# Fitting a nanobody to a DUF1311 protein

How can a nanobody grip a site that mixes oily helical surfaces with polar side chains and exposed loop backbone? It has to cover the hydrocarbon without stranding polar groups that would otherwise bond to water. The target here is a DUF1311 domain-containing protein from Comamonadaceae. All structures and outcomes below come from modelling, and none has been checked at the bench.

Target sequence: MQRWVVMGLSLWLLAWGAAAQTRGDQAFTCQRAASKIDGLIEDWHAMVLEYQAEAKNPSVLQMWAEHRKGRLKTNFQKHCNRQWENHQAIFVCFSGSVTELGLALCRQVDTNPNDWQYKP

Starting nanobody: QVQLVESGGGLVQAGGSLRLSCAASESISSLFGMGWFRQAPGPEREFVATIANIGGITYYRNSVKGRFTISRDNAKNTVYLQMNNMKPEDTAVYYCAALKYDVRRGAGEEWYWGQGTQVTVSS

The two are predicted to dock like this:
Amino acid sequence: MQRWVVMGLSLWLLAWGAAAQTRGDQAFTCQRAASKIDGLIEDWHAMVLEYQAEAKNPSVLQMWAEHRKGRLKTNFQKHCNRQWENHQAIFVCFSGSVTELGLALCRQVDTNPNDWQYKP
Amino acid sequence: QVQLVESGGGLVQAGGSLRLSCAASESISSLFGMGWFRQAPGPEREFVATIANIGGITYYRNSVKGRFTISRDNAKNTVYLQMNNMKPEDTAVYYCAALKYDVRRGAGEEWYWGQGTQVTVSS
């Protein structure tokens, strides 16, 4: 009964709590985005070193440094919650990513005039 | 189910140029990104270049940067790879790829692949 994709229950929860669940959607998305980032950051860092266009990407370098210390998942989740109103589209994109290239392409969904940057 | 058809492969001498084309069955403006991969003899496909749907952000493998250019023509539903100053190391089957990703659903990325076109660079 805790499955979010059960059709009858899912529709009822969406209709019943759409406005009341806004914080829940943010928290769930940020947790999932943090997990995806933590799981893919080693490959994303390797991609940055390989592809010269990403060589000056301080966000990826910082996230990799935090991953090596075992702190990225927690720190990214806090970052996502702090920056949600400014950059929610990129966090939604991160939360569904499967490859480091898909993560890198998420930059295109950020419509904020101040580009998303990772700062712990 | 995006269908992709590559063309433009062939034999070229080192230092020469080729242009690959990839026609898509869907509007490329609705795809999250498109790119080129290649596979030399061996099991691994390697990334070559990609172009994002919005803003046209591009990424290149270092070994091709400055020599290869990815571009797109939305009106023709086609993405291109211009390959200049080619080297024997560029010899491979080149695959067009498209990424379909609905960020609103959080469903994850889906990759679609063409059948490939052979590129051979003679020394």
């Amino acid at each position: 009964m805790q499955r979010w994709v059960v059709m009858g229950l899912s529709l009822w929860l969406l209709a019943w709590g759409a406005a009341a669940q806004t914080r829940g959607d943010q928290a769930f998305t940020c947790q999932r985005a943090a997990s995806k980032i933590d799981g893919l950051i080693e490959d994303w860092h390797a991609m940055v070193l390989e592809y010269q266009a990403e060589a000056k990407n301080p966000s990826v370098l910082q996230m990799w440094a935090e991953h090596r210390k075992g702190r990225l998942k927690t720190n990214f989740q806090k970052h996502c919650n702090r920056q949600w109103e400014n950059h929610q589209a990129i966090f939604v994109c991160f939360s569904g990513s499967v490859t480091e290239l898909g993560l890198a392409l998420c930059r295109q969904v950020d419509t904020n005039p101040n580009d998303w940057q990772y700062k712990p | 189910q995006v269908q992709l058809v590559e063309s433009g492969g062939g034999l070229v001498q080192a230092g020469g140029s080729l242009r690959l084309s990839c026609a898509a069955s869907e509007s490329i403006s609705s795809l999250f990104g498109m790119g080129w991969f290649r596979q030399a003899p061996g099991p691994e496909r390697e990334f070559v270049a990609t172009i994002a749907n919005i803003g046209g952000i591009t990424y290149y493998r270092n070994s091709v940067k400055g020599r290869f250019t990815i571009s797109r023509d939305n009106a023709k539903n086609t993405v291109y790879l211009q390959m200049n100053n080619m080297k024997p190391e560029d010899t491979a089957v080149y695959y067009c790829a498209a990424l379909k990703y609905d960020v609103r659903r959080g469903a994850g990325e889906e990759w679609y692949w063409g059948q490939g076109t052979q590129v051979t660079v003679s020394s």

Numbering runs sequentially along each chain, without an antibody scheme. Every mutation is in the binder, and each mutant is compared with the baseline, the best design up to that point.

## F32M and Y101I

What happens when aromatic residues in CDR1 and CDR3 become aliphatic?

Prediction: F32M with Y101I scores far below the baseline. Binder F32 lies against target C93, L105, Q108 and V109, while binder Y101 hydrogen-bonds to the target backbone at C93, G96 and S97. The mutant has no reliable placement. Losing either ring, or the tyrosine hydroxyl, could be responsible.

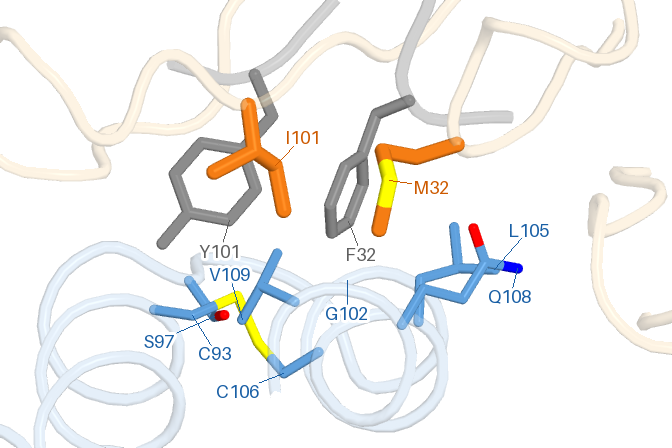
F32M and Y101I near target C93, S97, L105 and Q108, with old side chains gray, new ones orange and target residues blue. Throughout, dashed lines are the polar contacts of just the one model drawn; some don't hold up in repeat predictions, and the text doesn't count them.

## E109S

How does serine compare with glutamate at this CDR3 position?

Prediction: E109S is expected to hurt badly. Binder E109 rests on target V98 and T99, hydrogen-bonding to their backbone and to the T99 side chain. With serine, the model finds no dependable pose. The short, neutral side chain probably cannot replace a carboxylate reaching into this loop.

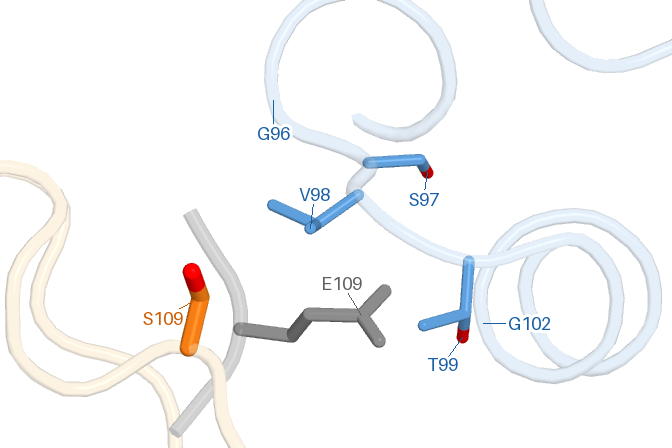
E109S laid onto the earlier design's pose, beside target G96, S97, V98 and T99.

## T50L

What does leucine do in place of threonine in CDR2?

Prediction: T50L improves predicted binding. Threonine touches target L101, whereas leucine reaches both L101 and L105. A longer, nonpolar side chain plausibly suits these leucines better, even though binder Y59 loses its own contact with L105. T50L joins the baseline.

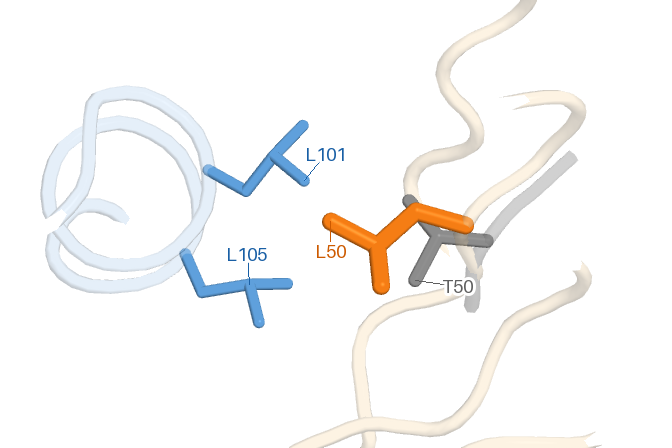
T50L beside target L101 and L105.

## F32I

Can isoleucine stand in for the CDR1 phenylalanine?

Prediction: With F32I, predicted binding is sharply reduced. The ring's contacts with target C93, L105, Q108 and V109 give way to an uncertain pose. Isoleucine is also hydrophobic, so the result suggests that size or flatness matters here.

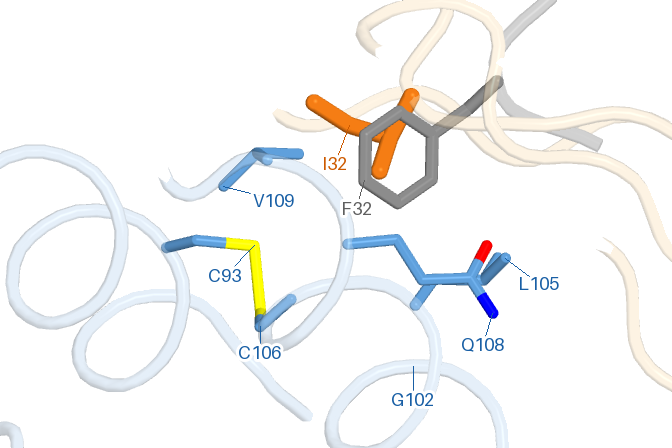
F32I among target C93, L105, Q108 and V109.

## A52T and A107W

What follows from enlarging alanines in CDR2 and CDR3?

Prediction: A52T with A107W falls far below the baseline. Binder T52 keeps alanine's contact with target Q108 and adds L105. Binder A107 only grazes target G96, while its tryptophan replacement leans on V92. Elsewhere, hydrogen bonds from binder Y59 and K65 to the target backbone disappear. The added bulk may disturb the fit, but neither mutation can be singled out.

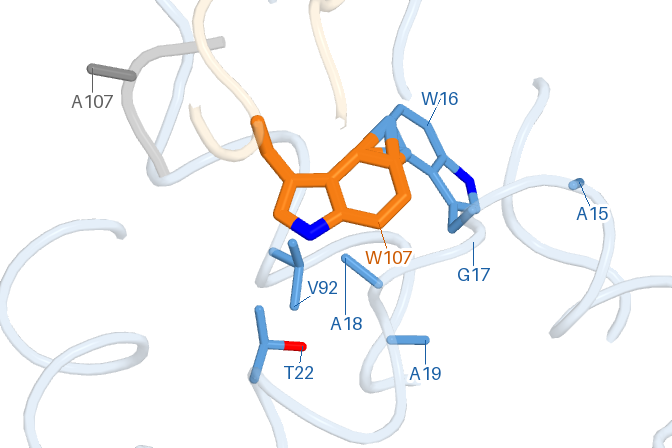
A107W near target W16, A19 and V92, with the old binder laid onto the new pose.

## Y59R

How does a positive charge fare at this CDR2 position?

Prediction: Y59R is expected to hurt. Binder Y59 contacts target M47 and A104 and hydrogen-bonds to the A104 backbone. Arginine merely brushes target Q52 and A104, and the pose moves. A charged side chain seems poorly matched to this largely nonpolar patch.

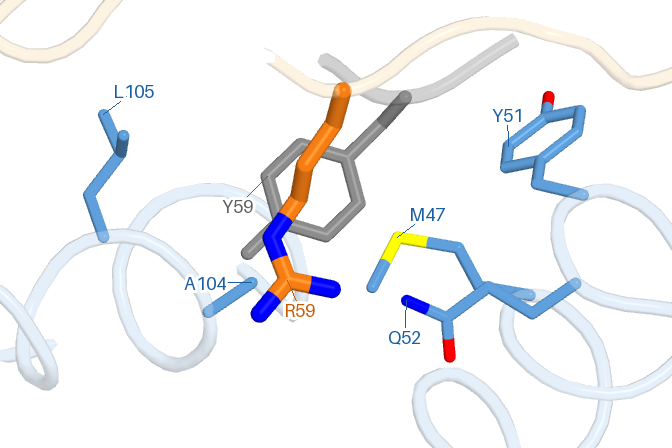
Y59R near target M47, Y51, Q52 and A104.

## F32V and L50I

What if both positions take side chains branched close to the backbone?

Prediction: F32V with L50I scores far below the baseline. Binder F32 and L50 both touch target L105, and L50 also covers L101. Once both change, no convincing pose remains. The earlier F32 mutants make the missing ring a suspect, leaving the effect of L50I unknown.

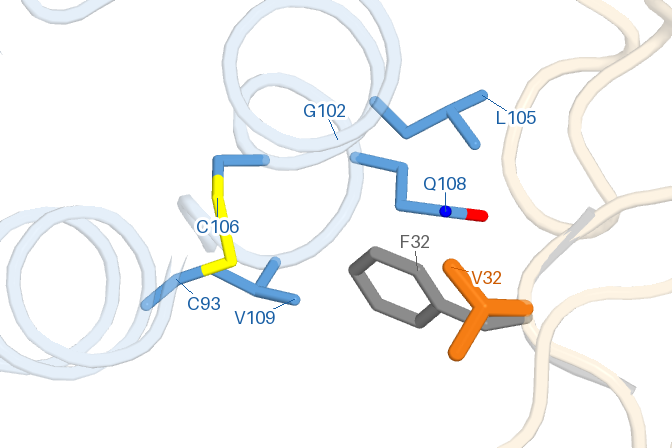
F32V laid onto the earlier design's pose, near target C93, L105, Q108 and V109.

## S30M and R105D

What comes of changing CDR1 and CDR3 residues that have no persistent target contact?

Prediction: S30M with R105D scores above the baseline. Binder M30 settles against target W12, and binder D105 just reaches target R23. Binder F32 also gains target C106. Methionine suits an indole surface, and aspartate may be more welcome than arginine near a positive charge, but their contributions cannot be separated. Both mutations are carried forward.

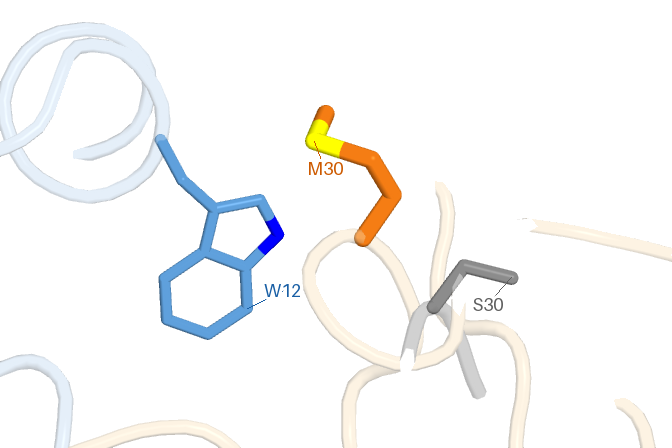
S30M beside target W12.

## Y59I

How does isoleucine compare with the CDR2 tyrosine?

Prediction: Y59I is expected to help. The contacts with target M47 and A104, including the backbone hydrogen bond, are exchanged for packing against target Y51, L101 and L105. Binder A52 also reaches L105, and binder Y101 trades its bonds to the target C93 and G96 backbone for one to S97. Together with Y59R, this suggests that nonpolar fit matters more here than hydrogen bonding. Y59I enters the baseline.

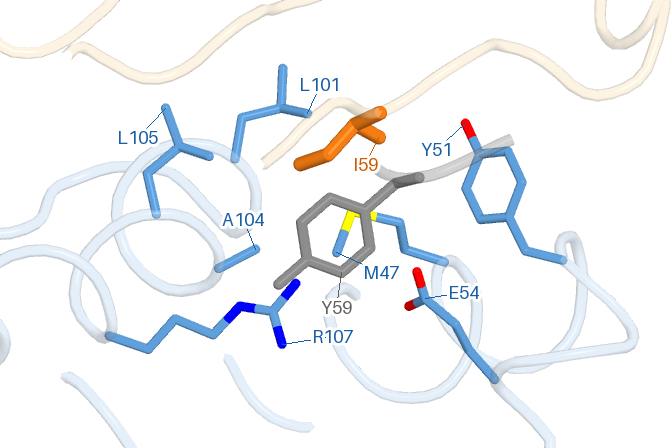
Y59I among target M47, Y51, L101, A104 and L105.

## G106N

What does a polar side chain do in place of this CDR3 glycine?

Prediction: G106N leaves predicted binding essentially unchanged. Glycine skims target R23, and asparagine finds no lasting partner. Binder Y101 returns to its earlier backbone bonds, while binder I59 loses target L105. Position 106 appears peripheral, and the baseline keeps glycine.

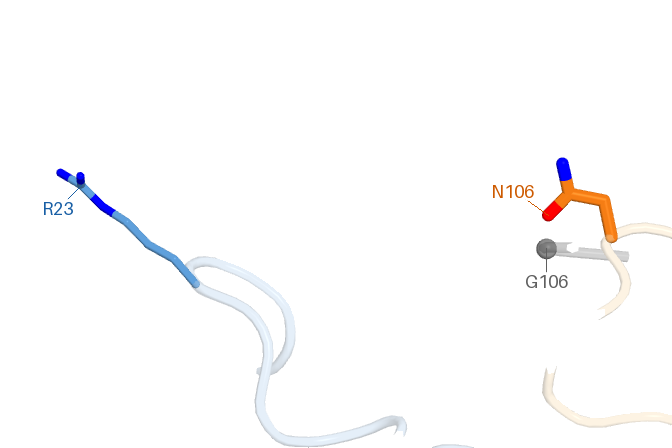
G106N near target R23.

## G106Y

What about an aromatic ring at the same position?

Prediction: G106Y scores about level with the baseline. Tyrosine extends glycine's faint contact into packing on target R23, F28 and R32, with a backbone hydrogen bond to R32. Binder N62 loses its bond to the target E50 backbone. The contacts do not clearly explain why the extra surface brings no gain, and the mutation is not kept.

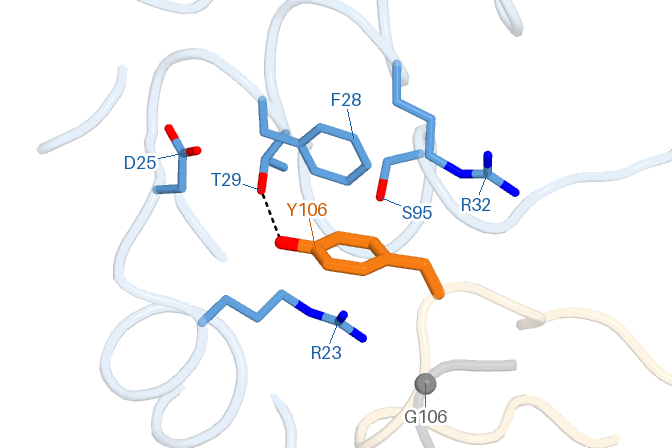
G106Y near target R23, F28 and R32.

## N53V and V103Y

What happens with valine in CDR2 and tyrosine in CDR3?

Prediction: N53V with V103Y greatly reduces predicted binding. Binder V53 retains asparagine's contact with target W12 and its backbone bond to Q108. Binder Y103 keeps valine's contacts with target W16 and A19 and adds A15. However, binder A52 and I59 both lose target L105. Loosening that central packing may be the cost, though either mutation could cause it.

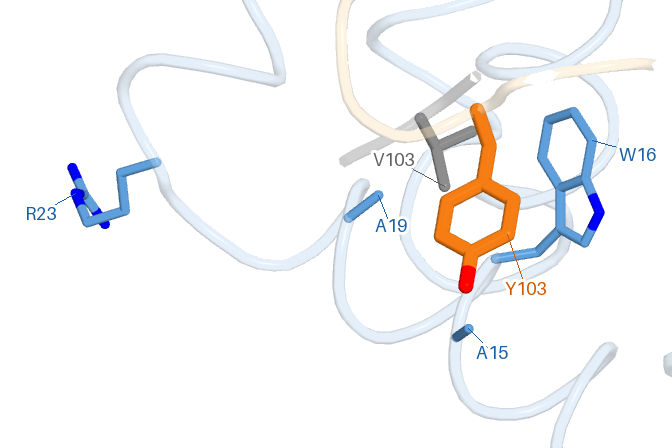
V103Y beside target A15, W16 and A19.

## N53Q

What does lengthening the CDR2 asparagine by one carbon do?

Prediction: N53Q scores below the baseline. The backbone bond to target Q108 survives, but position 53 no longer touches target W12, and neither does binder M30. The shorter amide may fit better beside this tryptophan.

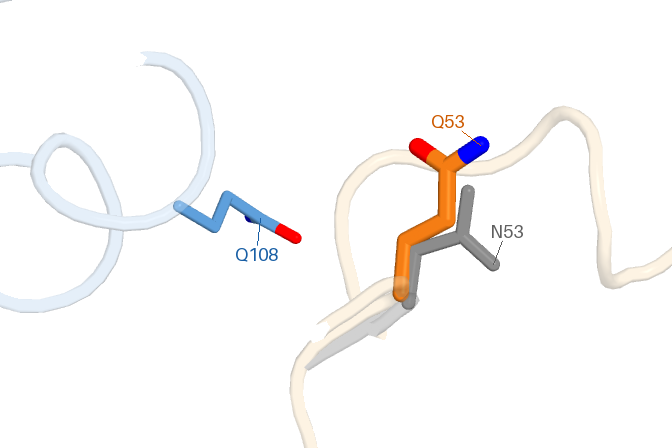
N53Q near target Q108, with the old binder laid onto the new pose.

## F32V

How does valine at position 32 fare as a single mutation?

Prediction: F32V is expected to hurt severely. In this baseline, binder F32 spans target W12, W16, C93, L105, C106 and Q108. The valine mutant cannot be placed with confidence, probably because it fills too little of that space. On this background, removing the ring does the damage without L50I.

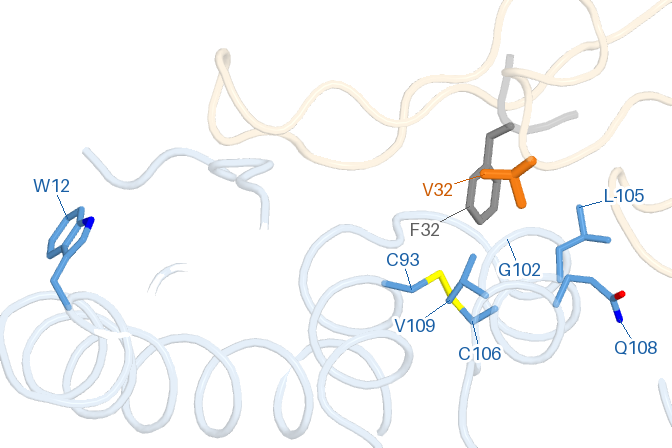
F32V among target W12, C93, L105, C106 and Q108.

## M30W

How does tryptophan compare with methionine in CDR1?

Prediction: M30W makes no appreciable difference to predicted binding. Tryptophan keeps methionine's contact with target W12, adds L11 and forms a backbone hydrogen bond to W12. Methionine may already supply the useful packing at this edge, and it stays in the baseline.

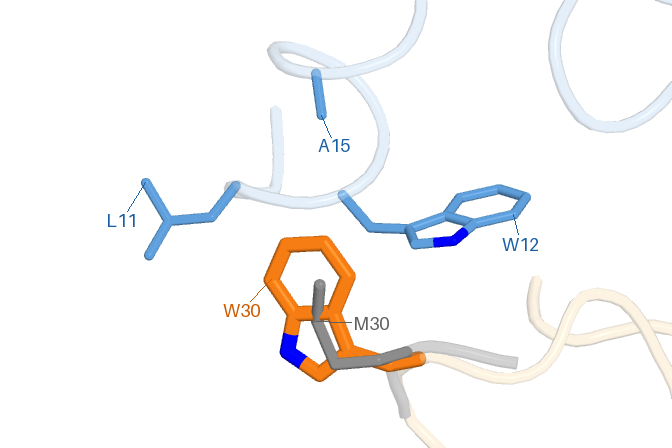
M30W beside target L11, W12 and A15.

## The resulting design

The best design overall carries S30M, T50L, Y59I and R105D. It scores far above the starting nanobody, with a confidently modelled interface.

Final sequence: QVQLVESGGGLVQAGGSLRLSCAASESISMLFGMGWFRQAPGPEREFVALIANIGGITIYRNSVKGRFTISRDNAKNTVYLQMNNMKPEDTAVYYCAALKYDVRDGAGEEWYWGQGTQVTVSS

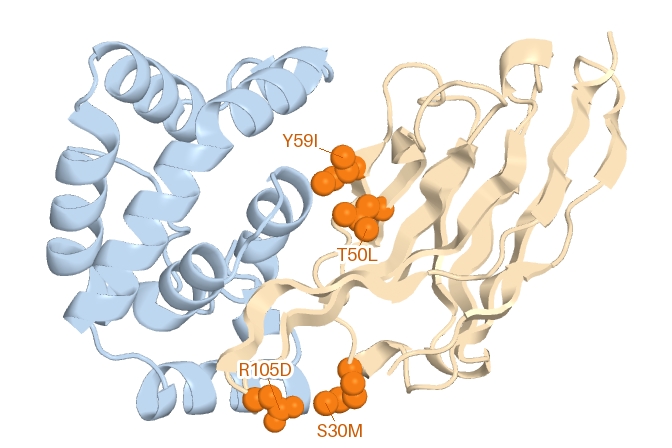
The whole final complex, with the target pale blue, the binder pale orange and side chains that differ from the start as orange spheres.

## What does this target want from a binder?

The predictions favor a large aromatic side chain at binder position 32, set between target W12, W16, C93 and L105. They also favor aliphatic packing over target L101 and L105, supplied by binder L50 and I59 alongside framework F47 and CDR3 W111.

The polar contacts are best preserved. Binder E109 bonds to the target V98–T99 loop, and the backbone of binder N53 and I54 bonds to target Q108. Binder Y101 reaches target S97 and G102, although its importance is never isolated.

At the edge, the models accept methionine or tryptophan at binder position 30 against target W12. Methionine there is favored in combination with binder D105, while position 106 tolerates glycine, asparagine or tyrosine.

The predictions argue against smaller aliphatic residues at binder position 32, serine at 109, arginine at 59 and glutamine at 53, and against the pairs A52T with A107W and N53V with V103Y. Extra contacts alone do not ensure better predicted binding, especially when central packing or existing hydrogen bonds are lost.